Engineer: The target is a bacterial gamma-glutamylcyclotransferase: MSESLLYYLAYGSNLHPVRLRERVPSAELLDVVELKHYRLAFQKRGQDGSSKCNMARTGEASDGVYGAIYQIDSTHKSILDRFEGNGYHDSQLTVEFHGQEYSCLTYLAQPSYIQNSLKPFHWYKELIVLGARHLRFPDAYVRSIESIESVDDPDEERQIQHQSLIARILQYSSS

The starting design is a 64-residue minibinder: MPPPNFTPEEKEILKAAYRANNAGRHLVRRSTLSPDEKREANRDLRLKLAEVVQAVMEVEEARR

Here is the predicted structure of the unmutated complex.
């Protein structure tokens, strides 16, 4: 059985290690990167009626998305695929960190799932903000995310689930 | 590391806390506070909600 490693680029709700390790226990943070020529957009249609984020290629040199590079056991890719679900496709991006170029797995919105009229749920946006602050992304970048309008999730059980995760994230940062 | 297993009573407490937090966020959004003041108020609301959730989680952890 192969013990090879997979480099995974997180740019959304999987940014915080507490969140990611809950789903993919092998995940280890390696570095933080900026991907120029992309813009973070809450434009991927979720099956729950909310939007999820996407890295939209703009080509503009002034645009950038910050992300985290995680190392994971390659046998855990199917777990990531399941959690990303319908409407994303896996992609490989060449990313430089630690002085070398690596091919990193990430998930980008399929064109047919782009819907700019939806809003993210509050808890989804909070996961991104908390991950970005933990990883020390620039304050202006994080504030731009905070300014995006978000809405209440009408599913109270999903709220409890994500609020308990947020509480663990906040406790992790204080310890 | 396992997710909490809340009782129905604990879930109702968490739902009430979440509803109060959402009402507070709505109030802040519609207020005349400056953008910086709104960000601080929302941060405070998040921290207060987390405190309630953490207290309920401590009760759940103690019964494991």
């Amino acid at each position: 059985m192969s013990e090879s490693l997979l480099y995974y680029l997180a740019y959304g709700s999987n940014l915080h290690p507490v969140r990611l390790r809950e789903r993919v226990p092998s995940a280890e943070l390696l570095d933080v990167v900026e991907l120029k020529h992309y813009r973070l957009a809450f434009q991927k249609r979720g099956q729950d009626g909310s939007s999820k984020c996407n890295m939209a290629r703009t080509g503009e040199a002034s645009d950038g998305v910050y992300g985290a590079i995680y190392q994971i056991d390659s046998t855990h890719k199917s777990i990531l695929d399941r959690f990303e679900g319908n409407g994303y496709h896996d992609s490989q991006l060449t990313v430089e960190f630690h002085g070398q170029e690596y091919s990193c797995l990430t998930y980008l919105a399929q064109p047919s799932y782009i819907q700019n009229s939806l809003k993210p749920f509050h808890w989804y946006k909070e996961l991104i903000v908390l991950g970005a602050r933990h990883l020390r992304f620039p304050d202006a970048y994080v504030r731009s995310i905070e300014s995006i309008e978000s809405v209440d999730d009408p599913d109270e059980e999903r709220q409890i689930q994500h609020q308990s995760l947020i509480a663990r994230i906040l406790q992790y940062s204080s310890s | 590391m396992p997710p909490p297993n809340f009782t129905p009573e604990e879930k109702e407490i968490l739902k009430a806390a979440y509803r109060a937090n959402n009402a507070g966020r709505h109030l802040v959004r519609r207020s005349t506070l400056s953008p910086d003041e709104k960000r601080e108020a929302n941060r405070d609301l998040r921290l207060k909600l987390a405190e309630v959730v953490q207290a309920v989680m401590e009760v759940e952890e103690a019964r494991r």

Where does it sit?

Analyst: Its two helices cover a mostly helical site, where the target's hydrophobic Ile160 lies beside acidic Asp152, Glu156 and Glu157. All structures and outcomes here are computed, not measured.

Engineer: Binder Gln54, in helix 2, touches target Ala167 and hydrogen-bonds to its backbone. Weaker or stronger with Q54F?

Analyst: Neither, by prediction, so Gln54 stays. Phenylalanine rests against target Ala167 and Gln171, perhaps making up for the lost hydrogen bond.

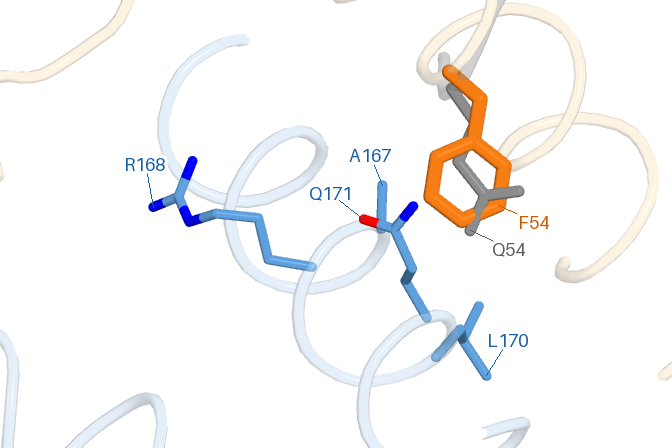
Q54F near target Ala167 and Gln171, with the old side chain gray, the new one orange and target residues blue. Dashes in these pictures mark polar contacts in a single prediction; the text counts only contacts that most of the models share.

Engineer: Binder Leu14, in helix 1, leans on target Ile160. Should L14F go into affinity maturation?

Analyst: No; it is predicted to undermine binding. No reliable pose emerges, but the ring may be too bulky here.

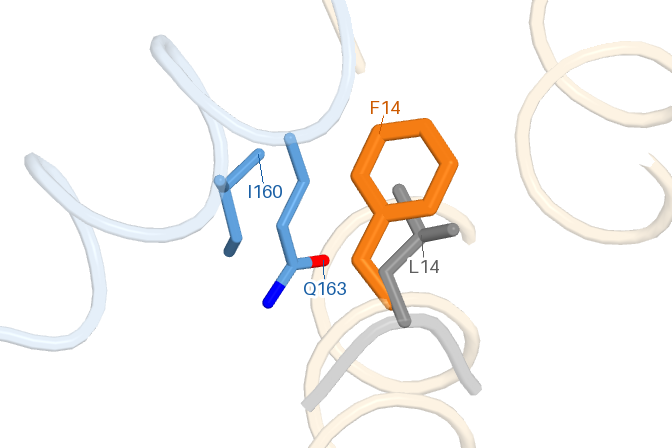
L14F beside target Ile160 and Gln163.

Engineer: Binder Arg19, in helix 1, forms a salt bridge with target Glu156. Does R19N bind less or more avidly than the running best?

Analyst: Far less avidly, the prediction says. Its placement is uncertain, but short, neutral asparagine presumably cannot replace that charge pair.

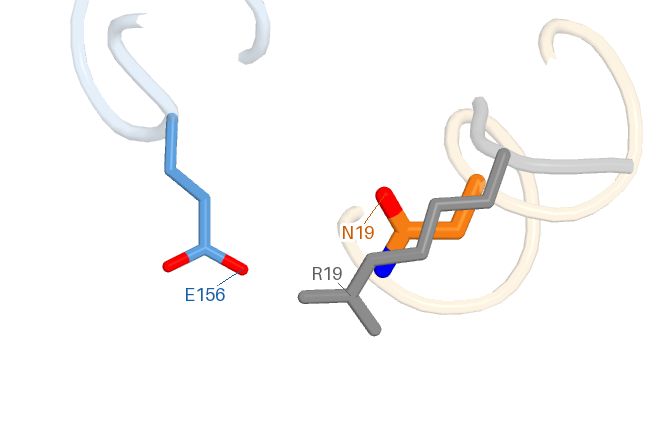
R19N with target Glu156.

Engineer: R29Y+R39K changes binder Arg29, in helix 1 with no steady contact, and Arg39, in helix 2 against the like-charged target Arg143. Is this predicted to be the better binder?

Analyst: No, predicted worse. There is no dependable pose, and this design alone cannot separate the two edits.

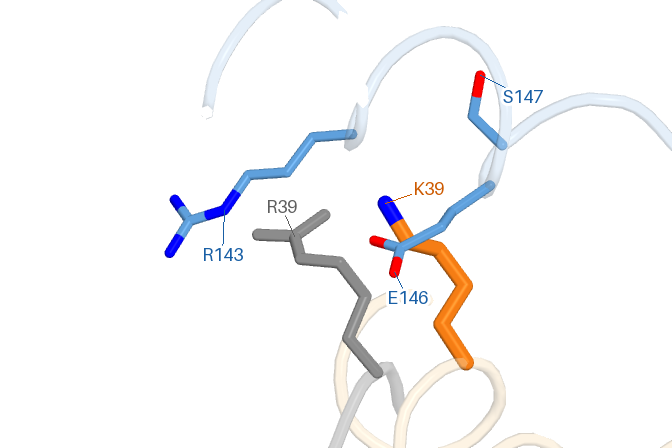
R39K near target Arg143, Glu146 and Ser147.

Engineer: Binder Lys11, in helix 1, touches target Ile160 and pairs with Glu157. What's the effect of K11L?

Analyst: Neutral, as modelled, so Lys11 stays. Leucine keeps the Ile160 contact, while the salt bridge goes and binder Met57 leaves target Arg168. That bridge seems dispensable.

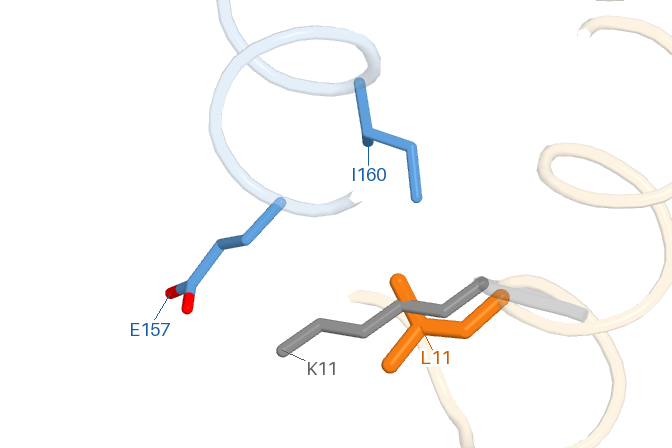
K11L beside target Glu157 and Ile160.

Engineer: Binder Phe6 lies against target Ile160 from the opening loop. Weaker or stronger with F6Q?

Analyst: Far weaker, by prediction. The pose is unresolved, but polar glutamine is probably poor cover for a hydrophobic residue.

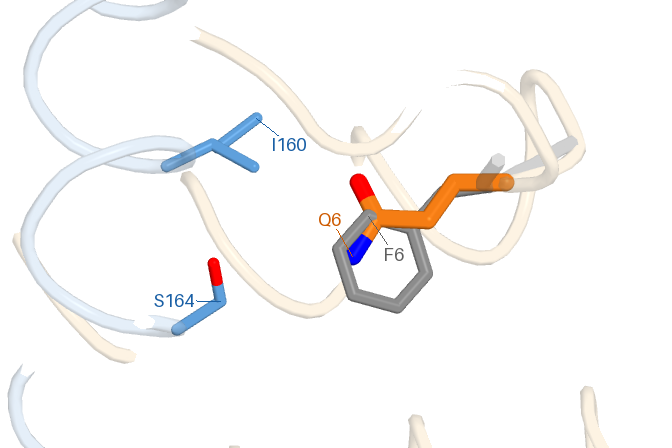
F6Q laid onto the earlier design's pose, near target Ile160 and Ser164.

Engineer: Back to binder Arg39, beside target Arg143. Should R39K alone go into maturation?

Analyst: No; it is expected to weaken binding, and may account for the earlier pair's loss. Lysine keeps the positive charge, so arginine's shape may matter, though no trustworthy pose shows how.

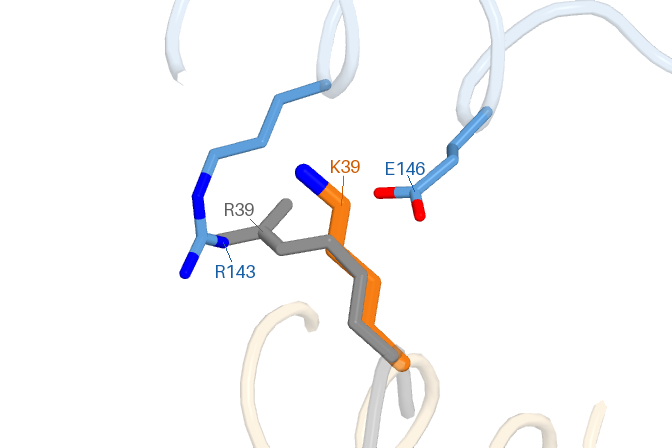
R39K with target Arg143 and Glu146.

Engineer: R29K+Q54I replaces binder Arg29, without a steady partner, and Gln54, on target Ala167. Does it bind less or more avidly?

Analyst: More avidly, as computed, and it becomes the running best. Binder Lys29 forms a salt bridge with target Glu149, binder Ile54 meets target Gln171, and binder His26 gains a hydrogen bond to target Asp152. Engaging that acidic loop may help, but neither edit can take sole credit.

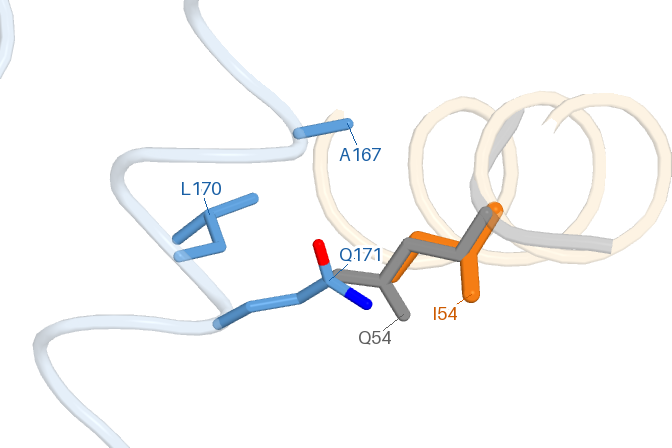
Q54I near target Ala167, Leu170 and Gln171.

Engineer: Binder Ile54 now touches target Gln171. Is I54L predicted to be the better binder?

Analyst: No, predicted comparable, so Ile54 stays. Leucine contacts target Ala167 instead, apparently an even trade.

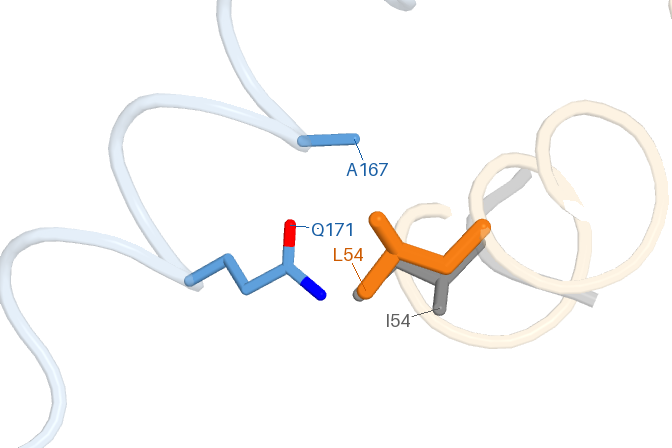
I54L with target Ala167 and Gln171.

Engineer: Binder Arg25, in helix 1, rests on target His122 and pairs with Glu126. What does R25L do to binding?

Analyst: Nothing, by prediction, and Arg25 remains. Leucine only grazes His122. The salt bridge goes, as do contacts from binder Arg39 to target Glu146 and binder Arg46 to target Leu130. The contacts don't explain why this is tolerated.

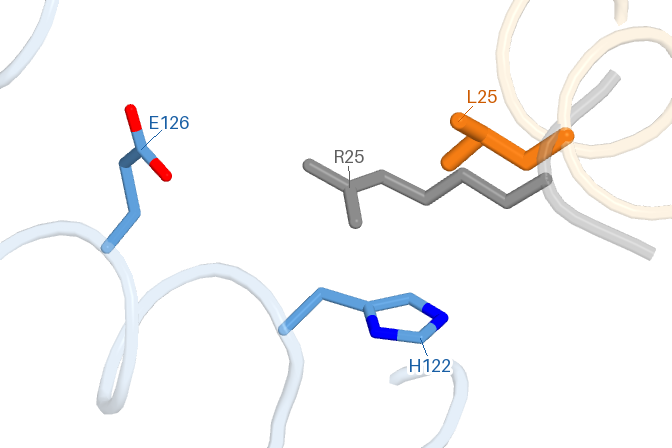
R25L near target His122 and Glu126.

Engineer: Binder Lys15, in helix 1, lies along target Glu156 and Ile160 and forms a salt bridge with Glu157. Weaker or stronger with K15Y?

Analyst: Weaker, as modelled. Tyrosine keeps the packing but offers Glu157 only a hydrogen bond, suggesting that positive charge suits this acidic spot.

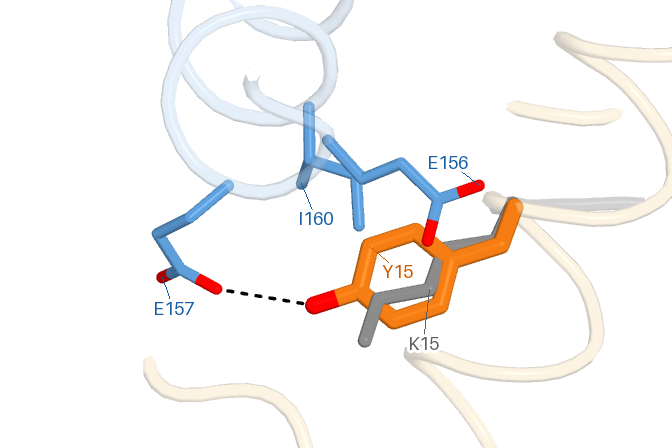
K15Y beside target Glu156, Glu157 and Ile160.

Engineer: F6S takes the binder's loop phenylalanine, on target Ile160, to serine. Should it go into maturation?

Analyst: No; predicted binding falls sharply, and the binder has no clear placement. Both polar replacements fare badly, which points to a need for hydrophobic bulk.

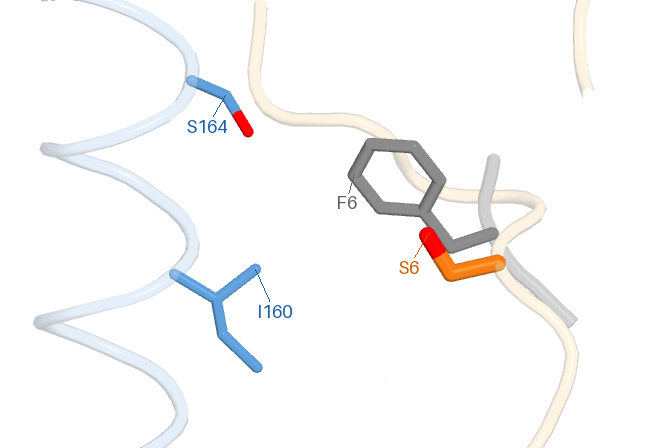
F6S with target Ile160 and Ser164.

Engineer: Binder Leu27, in helix 1, makes no consistent target contact. Does L27A bind less or more avidly?

Analyst: More avidly, by prediction, so it joins R29K+Q54I in the running best. Alanine has no steady partner either, so contacts don't explain the gain. An effect on the binder's own helix is possible.

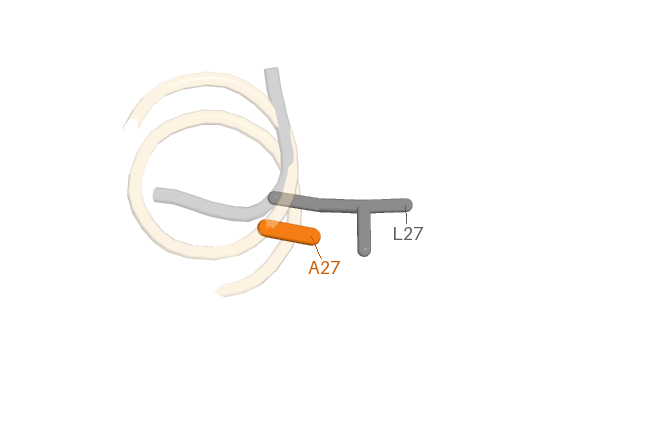
L27A, with no target residue close enough to draw.

Engineer: Binder Arg25 still meets target His122 and Glu126. Is R25Y predicted to be the better binder?

Analyst: No, predicted worse. Tyrosine stays against His122 without the salt bridge, and binder Arg46 leaves target Leu130. R25L tolerates those same losses, so the rigid ring may be the problem.

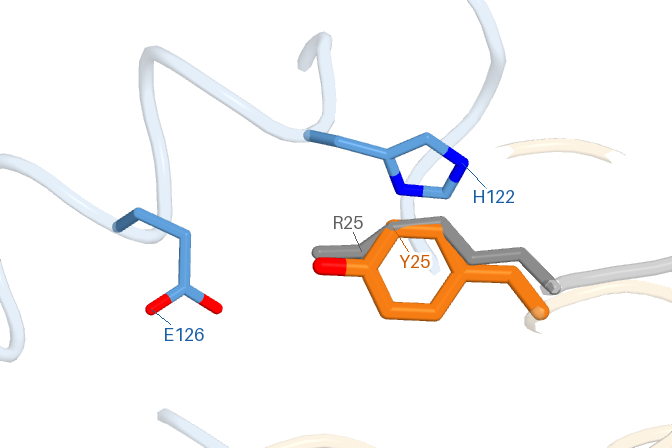
R25Y near target His122 and Glu126.

Engineer: Binder Leu14 still contacts target Ile160. What's the effect of L14F on this running best?

Analyst: Strongly negative, as computed. Phenylalanine also reaches Ile160, so no lost contact explains it. Two poor results suggest that leucine's smaller shape fits better.

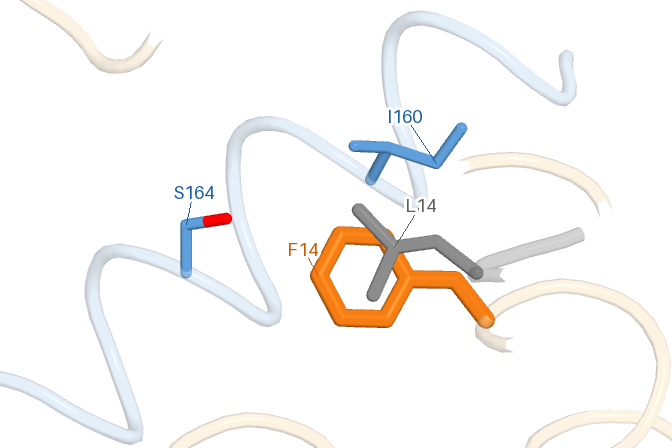
L14F beside target Ile160 and Ser164.

Engineer: Binder Tyr18, in helix 1, touches target Gln159 and hydrogen-bonds to it and to the target's Asp153 backbone. Weaker or stronger with Y18I?

Analyst: Far stronger, by prediction, and it enters the running best. Isoleucine gives up both hydrogen bonds and nestles against target Gln159, Ile160 and Gln163. Extending the nonpolar cluster around Ile160 probably outweighs bonds that water can also supply.

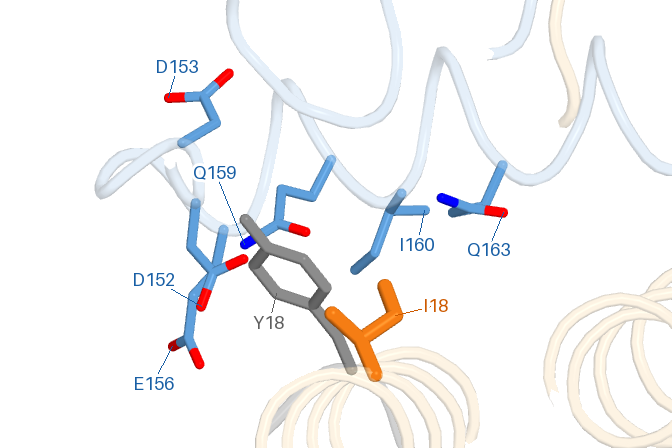
Y18I among target Asp153, Gln159, Ile160 and Gln163.

Engineer: Binder Pro4, in the loop, just brushes target Ser164 and Arg168. Binder Arg25 now touches and hydrogen-bonds to target His122 and pairs with Asp152. Should P4D+R25T go into maturation?

Analyst: No; it is predicted to undermine binding severely. Binder Asp4 finds no steady partner, Thr25 hardly reaches target His122, and binder Arg46 loses target Leu130. Losing Arg25's polar contacts is a plausible cause, but R25L is tolerated in an earlier design, and P4D may contribute.

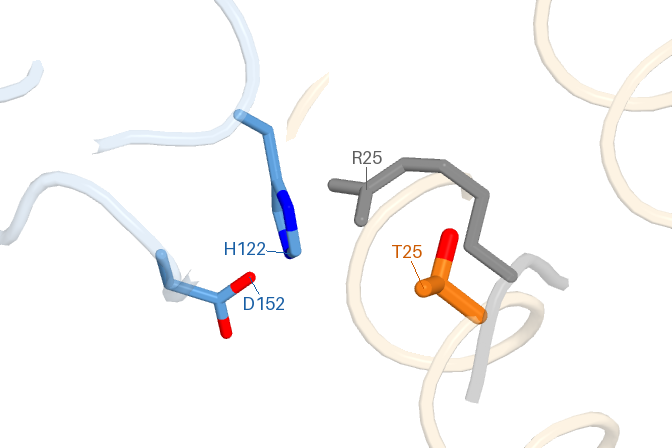
R25T near target His122 and Asp152.

Engineer: Which design is best overall?

Analyst: Y18I+L27A+R29K+Q54I, predicted to bind far better than the start, with a confidently modelled interface: MPPPNFTPEEKEILKAAIRANNAGRHAVKRSTLSPDEKREANRDLRLKLAEVVIAVMEVEEARR

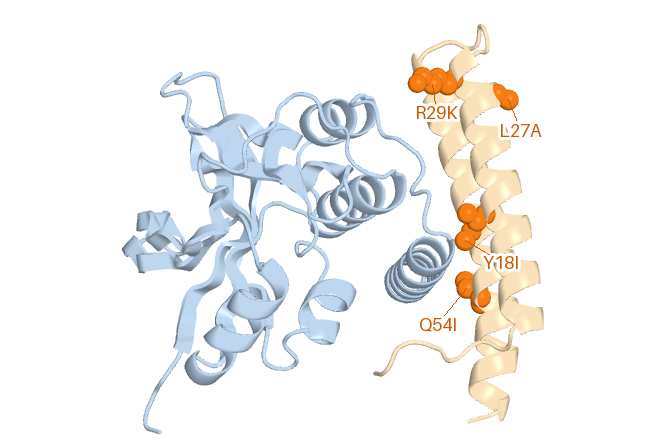
The final complex, with the target pale blue, the binder pale orange and side chains that differ from the start as orange spheres.

Engineer: What does this target want from a binder?

Analyst: The predictions favor hydrophobic cover for target Ile160, using binder Phe6, Leu14 and Ile18, with aliphatic rather than aromatic side chains at the last two. Around that, they favor positive charge facing acidic residues: binder Arg19 to target Glu156, and binder Lys15 to target Glu157. Binder Lys29, reaching target Glu149, is favored together with Ile54, while Ala27 helps without a steady contact.

Binder positions 11 and 54 appear more forgiving. The predictions argue against polar residues at binder position 6, removing the charge at 15 or 19, tyrosine at 25, and lysine in place of Arg39.